Interviewer: The target is a Sortilin N-terminal domain-containing protein from candidate-phyla bacteria, possibly just one domain of it: MGGLPTKRTVNGFAVSPADPRTMYVAMRDGLFKSTDAGESWKPAGKGLRNLAAVAVNPRRPSEVYVATADGVIFRSTDGGTTWERQK

The starting design is a 68-residue minibinder: PSPDELELALAVVELMIVAGSKSSKKTKRKALEKLRRLLEKYKDTVSPMIYASAAGTFNALEKFLESQ

Computed backbone of the complex, before any changes:
């Protein structure tokens, strides 16, 4: 179960098309990433909160997008390590 | 990933890119409707996990765009 906030809604979910063991969940508490097919999860973005969606670019699997519930979009180009707000 | 799964995933990313841009509301809704069409088209041919992810993204962004 490891690493996700207990009893919190998963608002968004994505699987990396390059590696199905790599997964992301978007939650109110932030973004979480697994590299073991969901057996354990680690935070994947400092300061990301109130997330409603996550998506991975299948042509560029290190390119990940998240959306907050109020419509703010962030992009990572390094697999979720660093994030840039999109305008 | 299958060709159907790739097309669906690309449409999700296109919607995220457009939603985060200065594109018109019409352009954003066009990307949203494209994703709606592909969700219906591929409902039975893509993995349930990939489908659920795309559908969740659609629902979240539809809700946001409707609130504007």
């Amino acid at each position: 179960m490891g690493g996700l906030p207990t009893k919190r809604t998963v608002n968004g979910f994505a699987v990396s098309p390059a590696d199905p063991r790599t997964m992301y969940v978007a939650m109110r508490d932030g973004l979480f990433k697994s590299t073991d097919a969901g057996e354990s999860w680690k935070p994947a973005g400092k300061g990301l909160r109130n997330l409603a969606a996550v998506a991975v670019n299948p042509r560029r699997p290190s390119e990940v997008y998240v959306a907050t519930a109020d419509g703010v979009i962030f992009r990572s180009t390094d697999g979720g390590t660093t994030w840039e707000r999109q305008k | 990933p299958s060709p159907d799964e790739l097309e669906l995933a690309l449409a999700v990313v296109e919607l995220m890119i457009v939603a985060g841009s200065k594109s018109s509301k019409k352009t954003k809704r066009k990307a949203l409707e494209k994703l709606r069409r592909l969700l219906e088209k591929y409902k039975d041919t893509v993995s349930p996990m990939i489908y659920a992810s795309a559908a969740g993204t659609f629902n979240a962004l539809e809700k946001f765009l409707e609130s504007q």

Where do they meet?

Designer: Every structure and binding effect here is computed, not measured. The site is mostly strands, with adjoining loops. On binder helix 1, L6 and L10 rest on target P58, V13 on target N57 and Y65, and M16 on target A53, Y65, V66 and A67. Binder G20 makes a backbone-to-backbone hydrogen bond with target K87. Helix 3 runs from target F13 and V15, past A52 and A53, to D70 and G71.

Interviewer: Each step edits the best binder so far, the parent sequence. Could M to V at position 16 give a tighter hold?

Designer: No, the predicted hold is far looser. Binder M16 reaches across target A53, Y65, V66 and A67, while the valine variant finds no reliable placement. A short, branched side chain probably cannot fill that space.

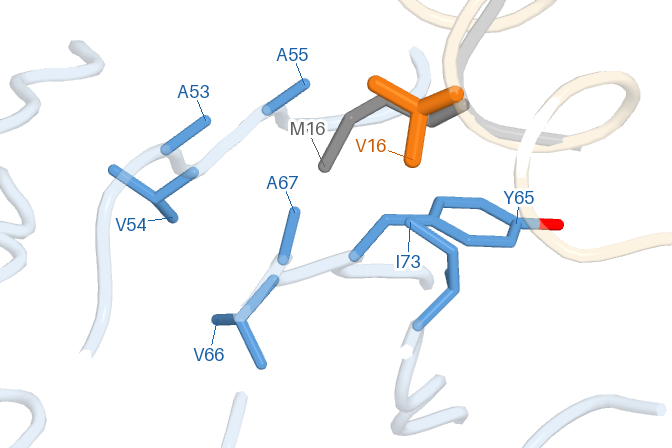
M to V at binder position 16, laid onto the earlier pose, with the old side chain gray, the new one orange and target residues, including A53, Y65 and A67, blue. In every panel, a dashed line is a polar contact in that particular model; some don't hold up in repeat predictions, and the text doesn't count them.

Interviewer: Would P to K at position 1 bind less well than the parent sequence?

Designer: No, it is predicted to bind about as well, and the parent stays. The proline, in the binder's opening loop, touches target P17, whereas lysine has no lasting partner. That contact seems to matter little.

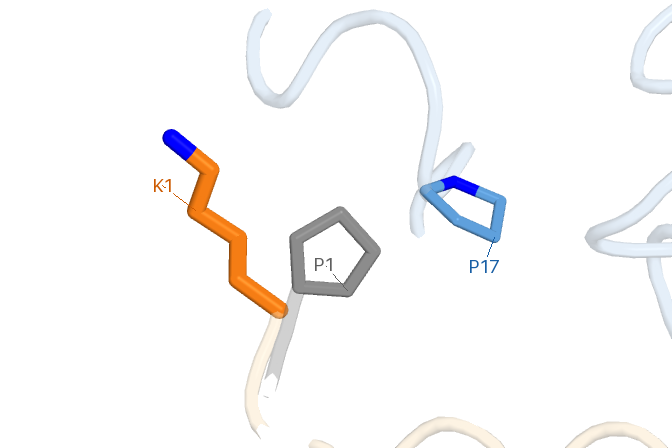
P to K at binder position 1, with target P17.

Interviewer: Is V to Y at position 13 tolerated without loss of affinity?

Designer: No, much of the predicted affinity is lost. Binder V13 sits against target N57 and Y65, and with tyrosine no convincing complex forms. The ring may be too large for the gap.

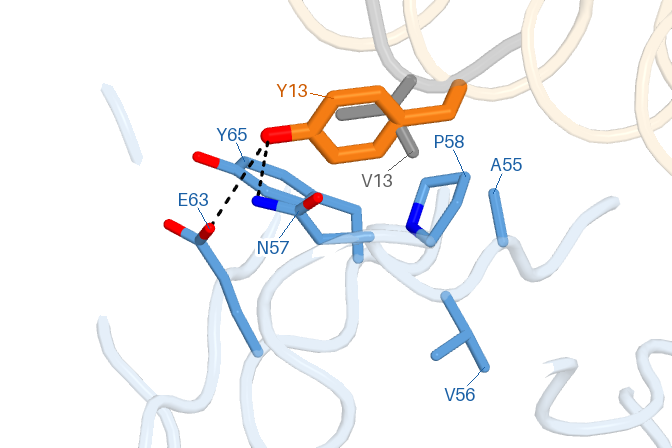
V to Y at binder position 13, with target N57, P58, E63 and Y65.

Interviewer: We are deciding what to keep, so should L to E at position 6, S to W at position 21 and T to F at position 57 together bind worse?

Designer: Yes, far worse in the prediction. Binder residue 6 trades target P58 for P17, and loop residue 21 goes from grazing target K87 to lying against Q86 and K87. On helix 3, residue 57 extends from target A53 alone to V54, A55, Y65, V66 and A67 as well. The binder shifts: its S53 gains a hydrogen bond to the target V54 backbone, but its M16 loses target A53, V66 and A67. The phenylalanine may displace the methionine, though no single edit can be blamed.

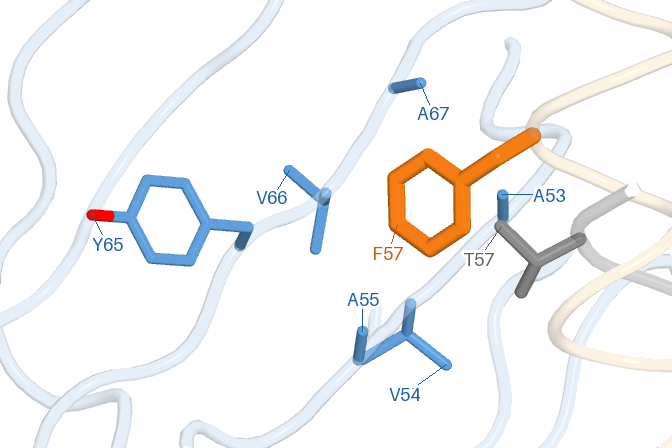
T to F at binder position 57, with target A53, V54, A55, Y65, V66 and A67.

Interviewer: Could L to Y at position 10 tighten the hold?

Designer: No, the modelled hold is much looser. Binder L10 lies against target loop residues P58 and R59, and the tyrosine variant cannot be placed with confidence. That loop may suit leucine better than a longer, rigid ring.

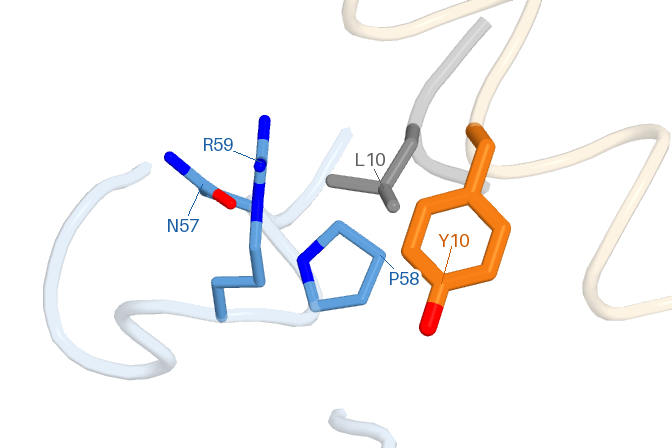
L to Y at binder position 10, with target N57, P58 and R59.

Interviewer: Would V to W at position 13 bind less well than the parent sequence?

Designer: Yes, it is expected to bind far less well. Valine's fit against target N57 and Y65 gives way to an uncertain docking. As with tyrosine, bulk is the likely problem.

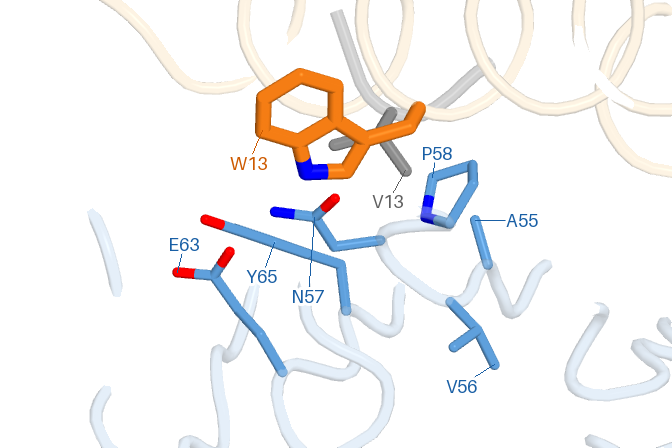
V to W at binder position 13, with target N57, P58, E63 and Y65.

Interviewer: Is A to N at position 9 tolerated?

Designer: Yes, with predicted affinity about unchanged, so the parent stays. Both side chains on helix 1 only brush target P58, which suggests room for a polar group but little for it to do.

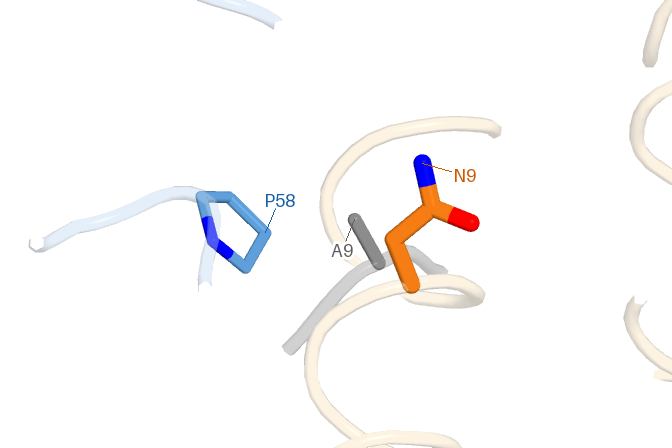
A to N at binder position 9, with target P58.

Interviewer: In choosing what to keep, should we expect L to V at position 6 to bind worse?

Designer: No, it is predicted to bind better, and V6 enters the parent sequence. Both residues rest on target P58, so the contacts don't explain the gain. The smaller hydrophobic group may simply sit more comfortably against the proline ring.

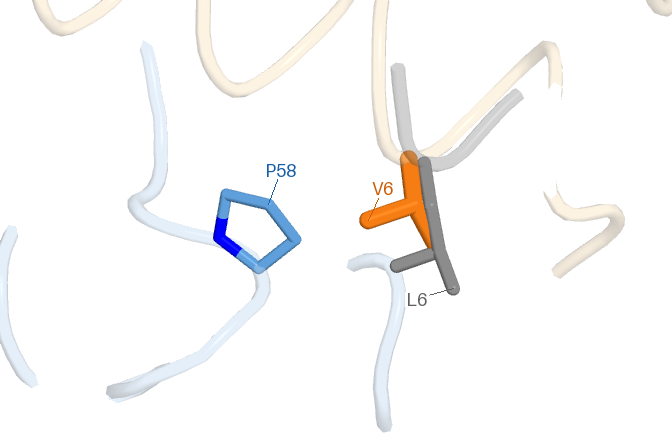
L to V at binder position 6, with target P58.

Interviewer: Could V to F at position 13 give a tighter hold?

Designer: No, the computed hold is far looser. With valine gone from target N57 and Y65, the binder has no dependable position. Phenylalanine's side chain has no polar group, so size or shape looks like the trouble these aromatics share.

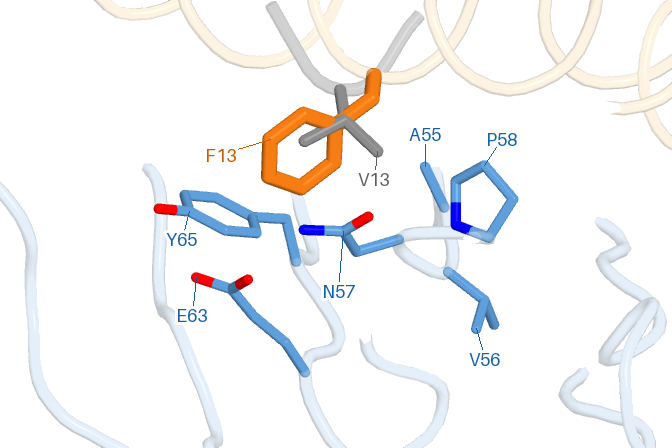
V to F at binder position 13, with target N57, P58, E63 and Y65.

Interviewer: Would G to N at position 20 bind less well?

Designer: Yes, far less well by prediction. Binder G20 hydrogen-bonds to the target K87 backbone, and the asparagine variant has no clear binding mode. Lacking a side chain probably lets glycine bring the backbones close.

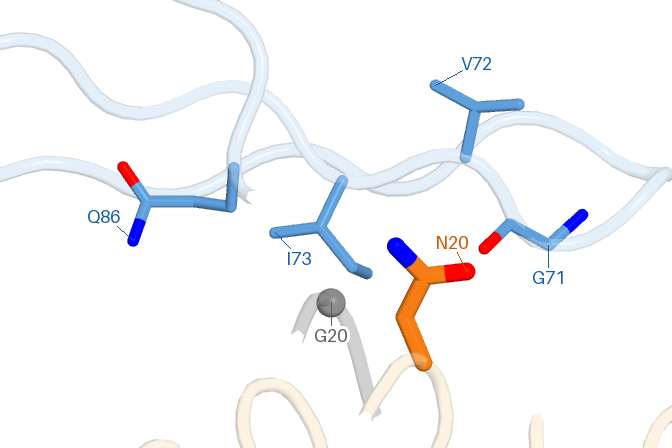
G to N at binder position 20, with target G71, V72, I73 and Q86.

Interviewer: Are P to E at position 1, A to F at position 19 and L to Y at position 61 tolerated together?

Designer: No, predicted affinity falls sharply. In the parent, binder P1 touches target P17, binder A19 meets target I73, and binder L61 skims target A67. The variant gives no trustworthy complex. Crowding by either new ring is plausible, but the edits can't be separated.

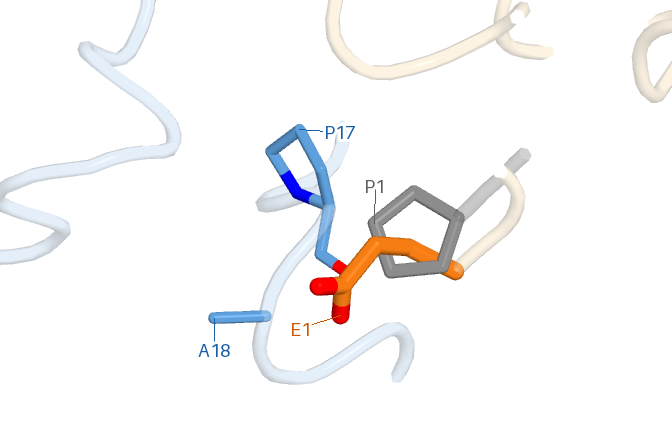
P to E at binder position 1, with target P17 and A18.

Interviewer: Before we keep or drop L to S at position 61, should it bind worse than the parent sequence?

Designer: Yes, it is predicted to be far worse. Leucine only grazes target A67, and serine makes no stable contact. So small a loss hardly explains the result. Perhaps leucine supports the packing of helix 3 within the binder.

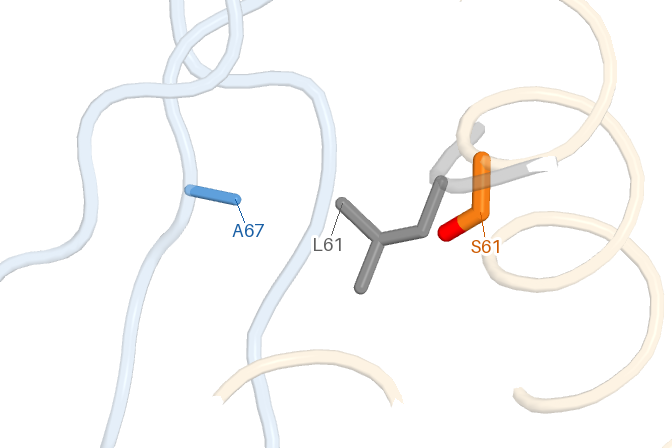
L to S at binder position 61, with target A67.

Interviewer: Could S to N at position 21 strengthen the hold?

Designer: No, the predicted hold is looser. Either residue in this binder loop makes only glancing contact with target K87, so the contacts offer no explanation.

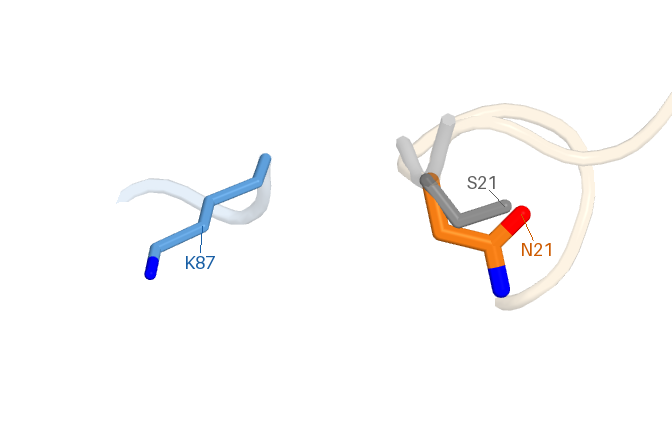
S to N at binder position 21, with target K87.

Interviewer: Would G to W at position 20 bind less well than the parent sequence?

Designer: Yes, far less well as modelled. Tryptophan lies against target A67, G71 and I73 and hydrogen-bonds to the target T68 backbone, but the bond to target K87 disappears. Binder V13, T57 and F64 also lose target N57, A53 and D70, respectively. The ring seems to win its contacts at the expense of the wider fit.

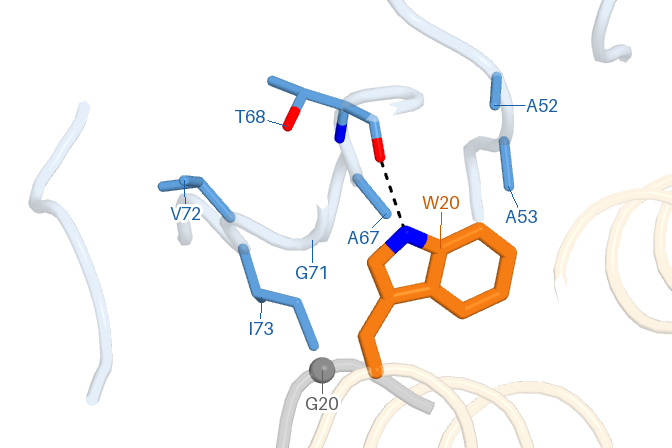
G to W at binder position 20, with the old binder laid onto the new pose, beside target A67, T68, G71 and I73.

Interviewer: Is V to I at position 13 tolerated without loss of affinity?

Designer: No, the predicted loss is large. Isoleucine keeps target N57 and Y65, while target R59 passes from binder L10 to binder V6. That modest rearrangement doesn't account for the size of the loss, but it hints that even one extra carbon nudges helix 1.

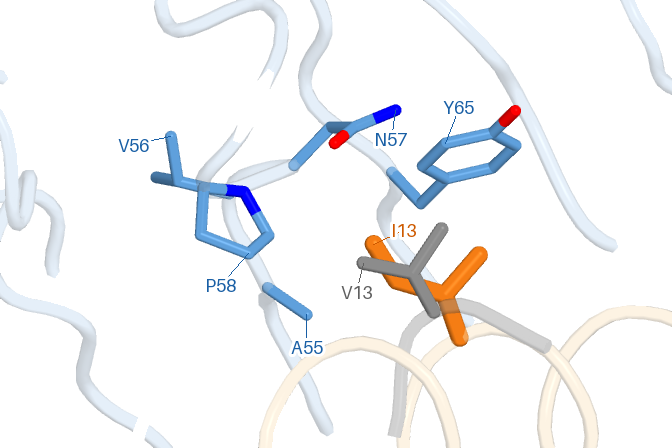
V to I at binder position 13, with target N57, P58 and Y65.

Interviewer: As we decide what to carry forward, should F to T at position 64 bind worse?

Designer: No, it is predicted to bind far better, and T64 joins V6 in the parent sequence. Both residues on helix 3 touch target D70 and G71, so the partners alone don't reveal why. A smaller, branched side chain may fit this edge of the site better than a ring.

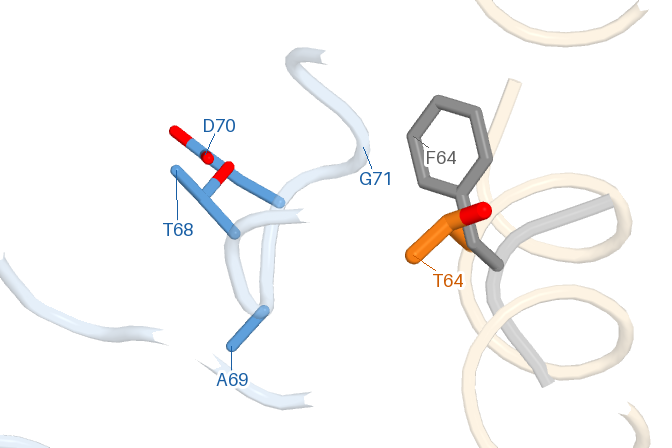
F to T at binder position 64, with target T68, A69, D70 and G71.

Interviewer: Could A to V at position 9 give a tighter hold?

Designer: No, the predicted hold stays similar, and alanine is kept. In this parent, binder A9 already rests on target P58, as does valine, while the variant's M16 loses target A55. The added bulk seems to buy nothing.

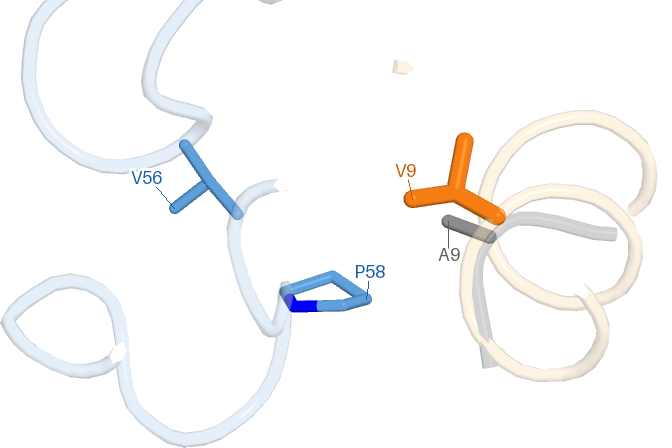
A to V at binder position 9, with target V56 and P58.

Interviewer: Would M to F at position 16, K to G at position 22 and T to I at position 64 together bind less well?

Designer: No, the variant is predicted to bind better, and all three edits are kept. Binder F16 retains methionine's contacts with target A53, A55, Y65, V66 and A67 and adds V54 and I73. Binder loop residue 22 gives up a faint touch on target K87. Binder residue 64 swaps target D70 for A69 while keeping G71, and binder T57 loses target A53. A broad ring plausibly suits these hydrophobic strands, but the credit belongs to the combination.

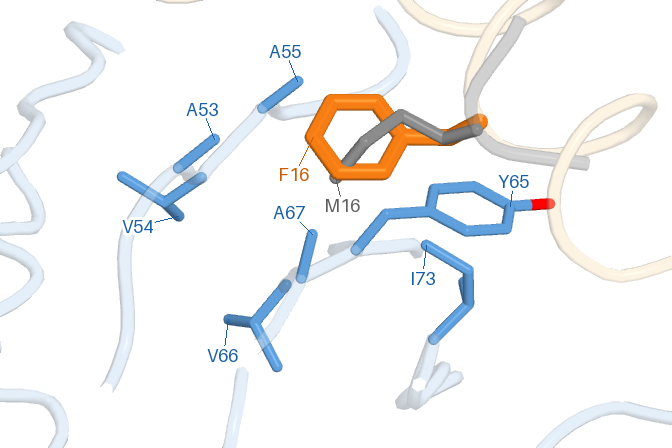
M to F at binder position 16, with target A53, V54, A55, Y65, V66, A67 and I73.

Interviewer: Which design comes out best overall?

Designer: The one carrying V6, F16, G22 and I64. Its modelled interface is confident, and it is predicted to bind far better than the start: PSPDEVELALAVVELFIVAGSGSSKKTKRKALEKLRRLLEKYKDTVSPMIYASAAGTFNALEKILESQ

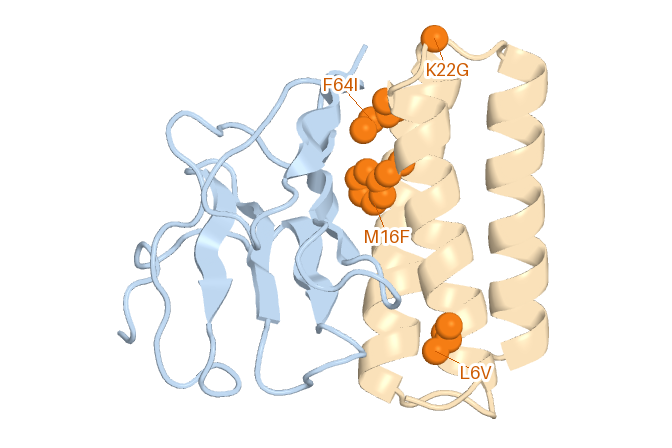
The whole final complex, with the target pale blue, the binder pale orange and side chains that differ from the start as orange spheres.

Interviewer: What does this target want from a binder?

Designer: The predictions favor a large hydrophobic side chain at binder position 16, covering the target strands around A53, Y65 and A67. Methionine serves, as does phenylalanine alongside its companion edits, while valine fares badly. Along the same helix they favor valine at 6 and leucine at 10 against the target P58 loop, valine at 13 against target N57 and Y65, and glycine at 20 for the backbone bond to target K87. Binder I17 and A19 complete that face.

On helix 3, binder M49, A52 and S53 meet target F13, and binder A60 meets target A52, though no step tests them. The predictions favor keeping leucine at 61 and using a smaller branched residue in place of phenylalanine at 64, where threonine helps on its own and isoleucine appears only in combination. Binder positions 1 and 9 allow some variation.

They disfavor enlarging binder residue 13, adding a side chain at 20, tyrosine at 10 and asparagine at 21. Be wary, too, of bulky residues that gain contacts while disturbing the rest of the interface, since those variants are predicted to bind far worse.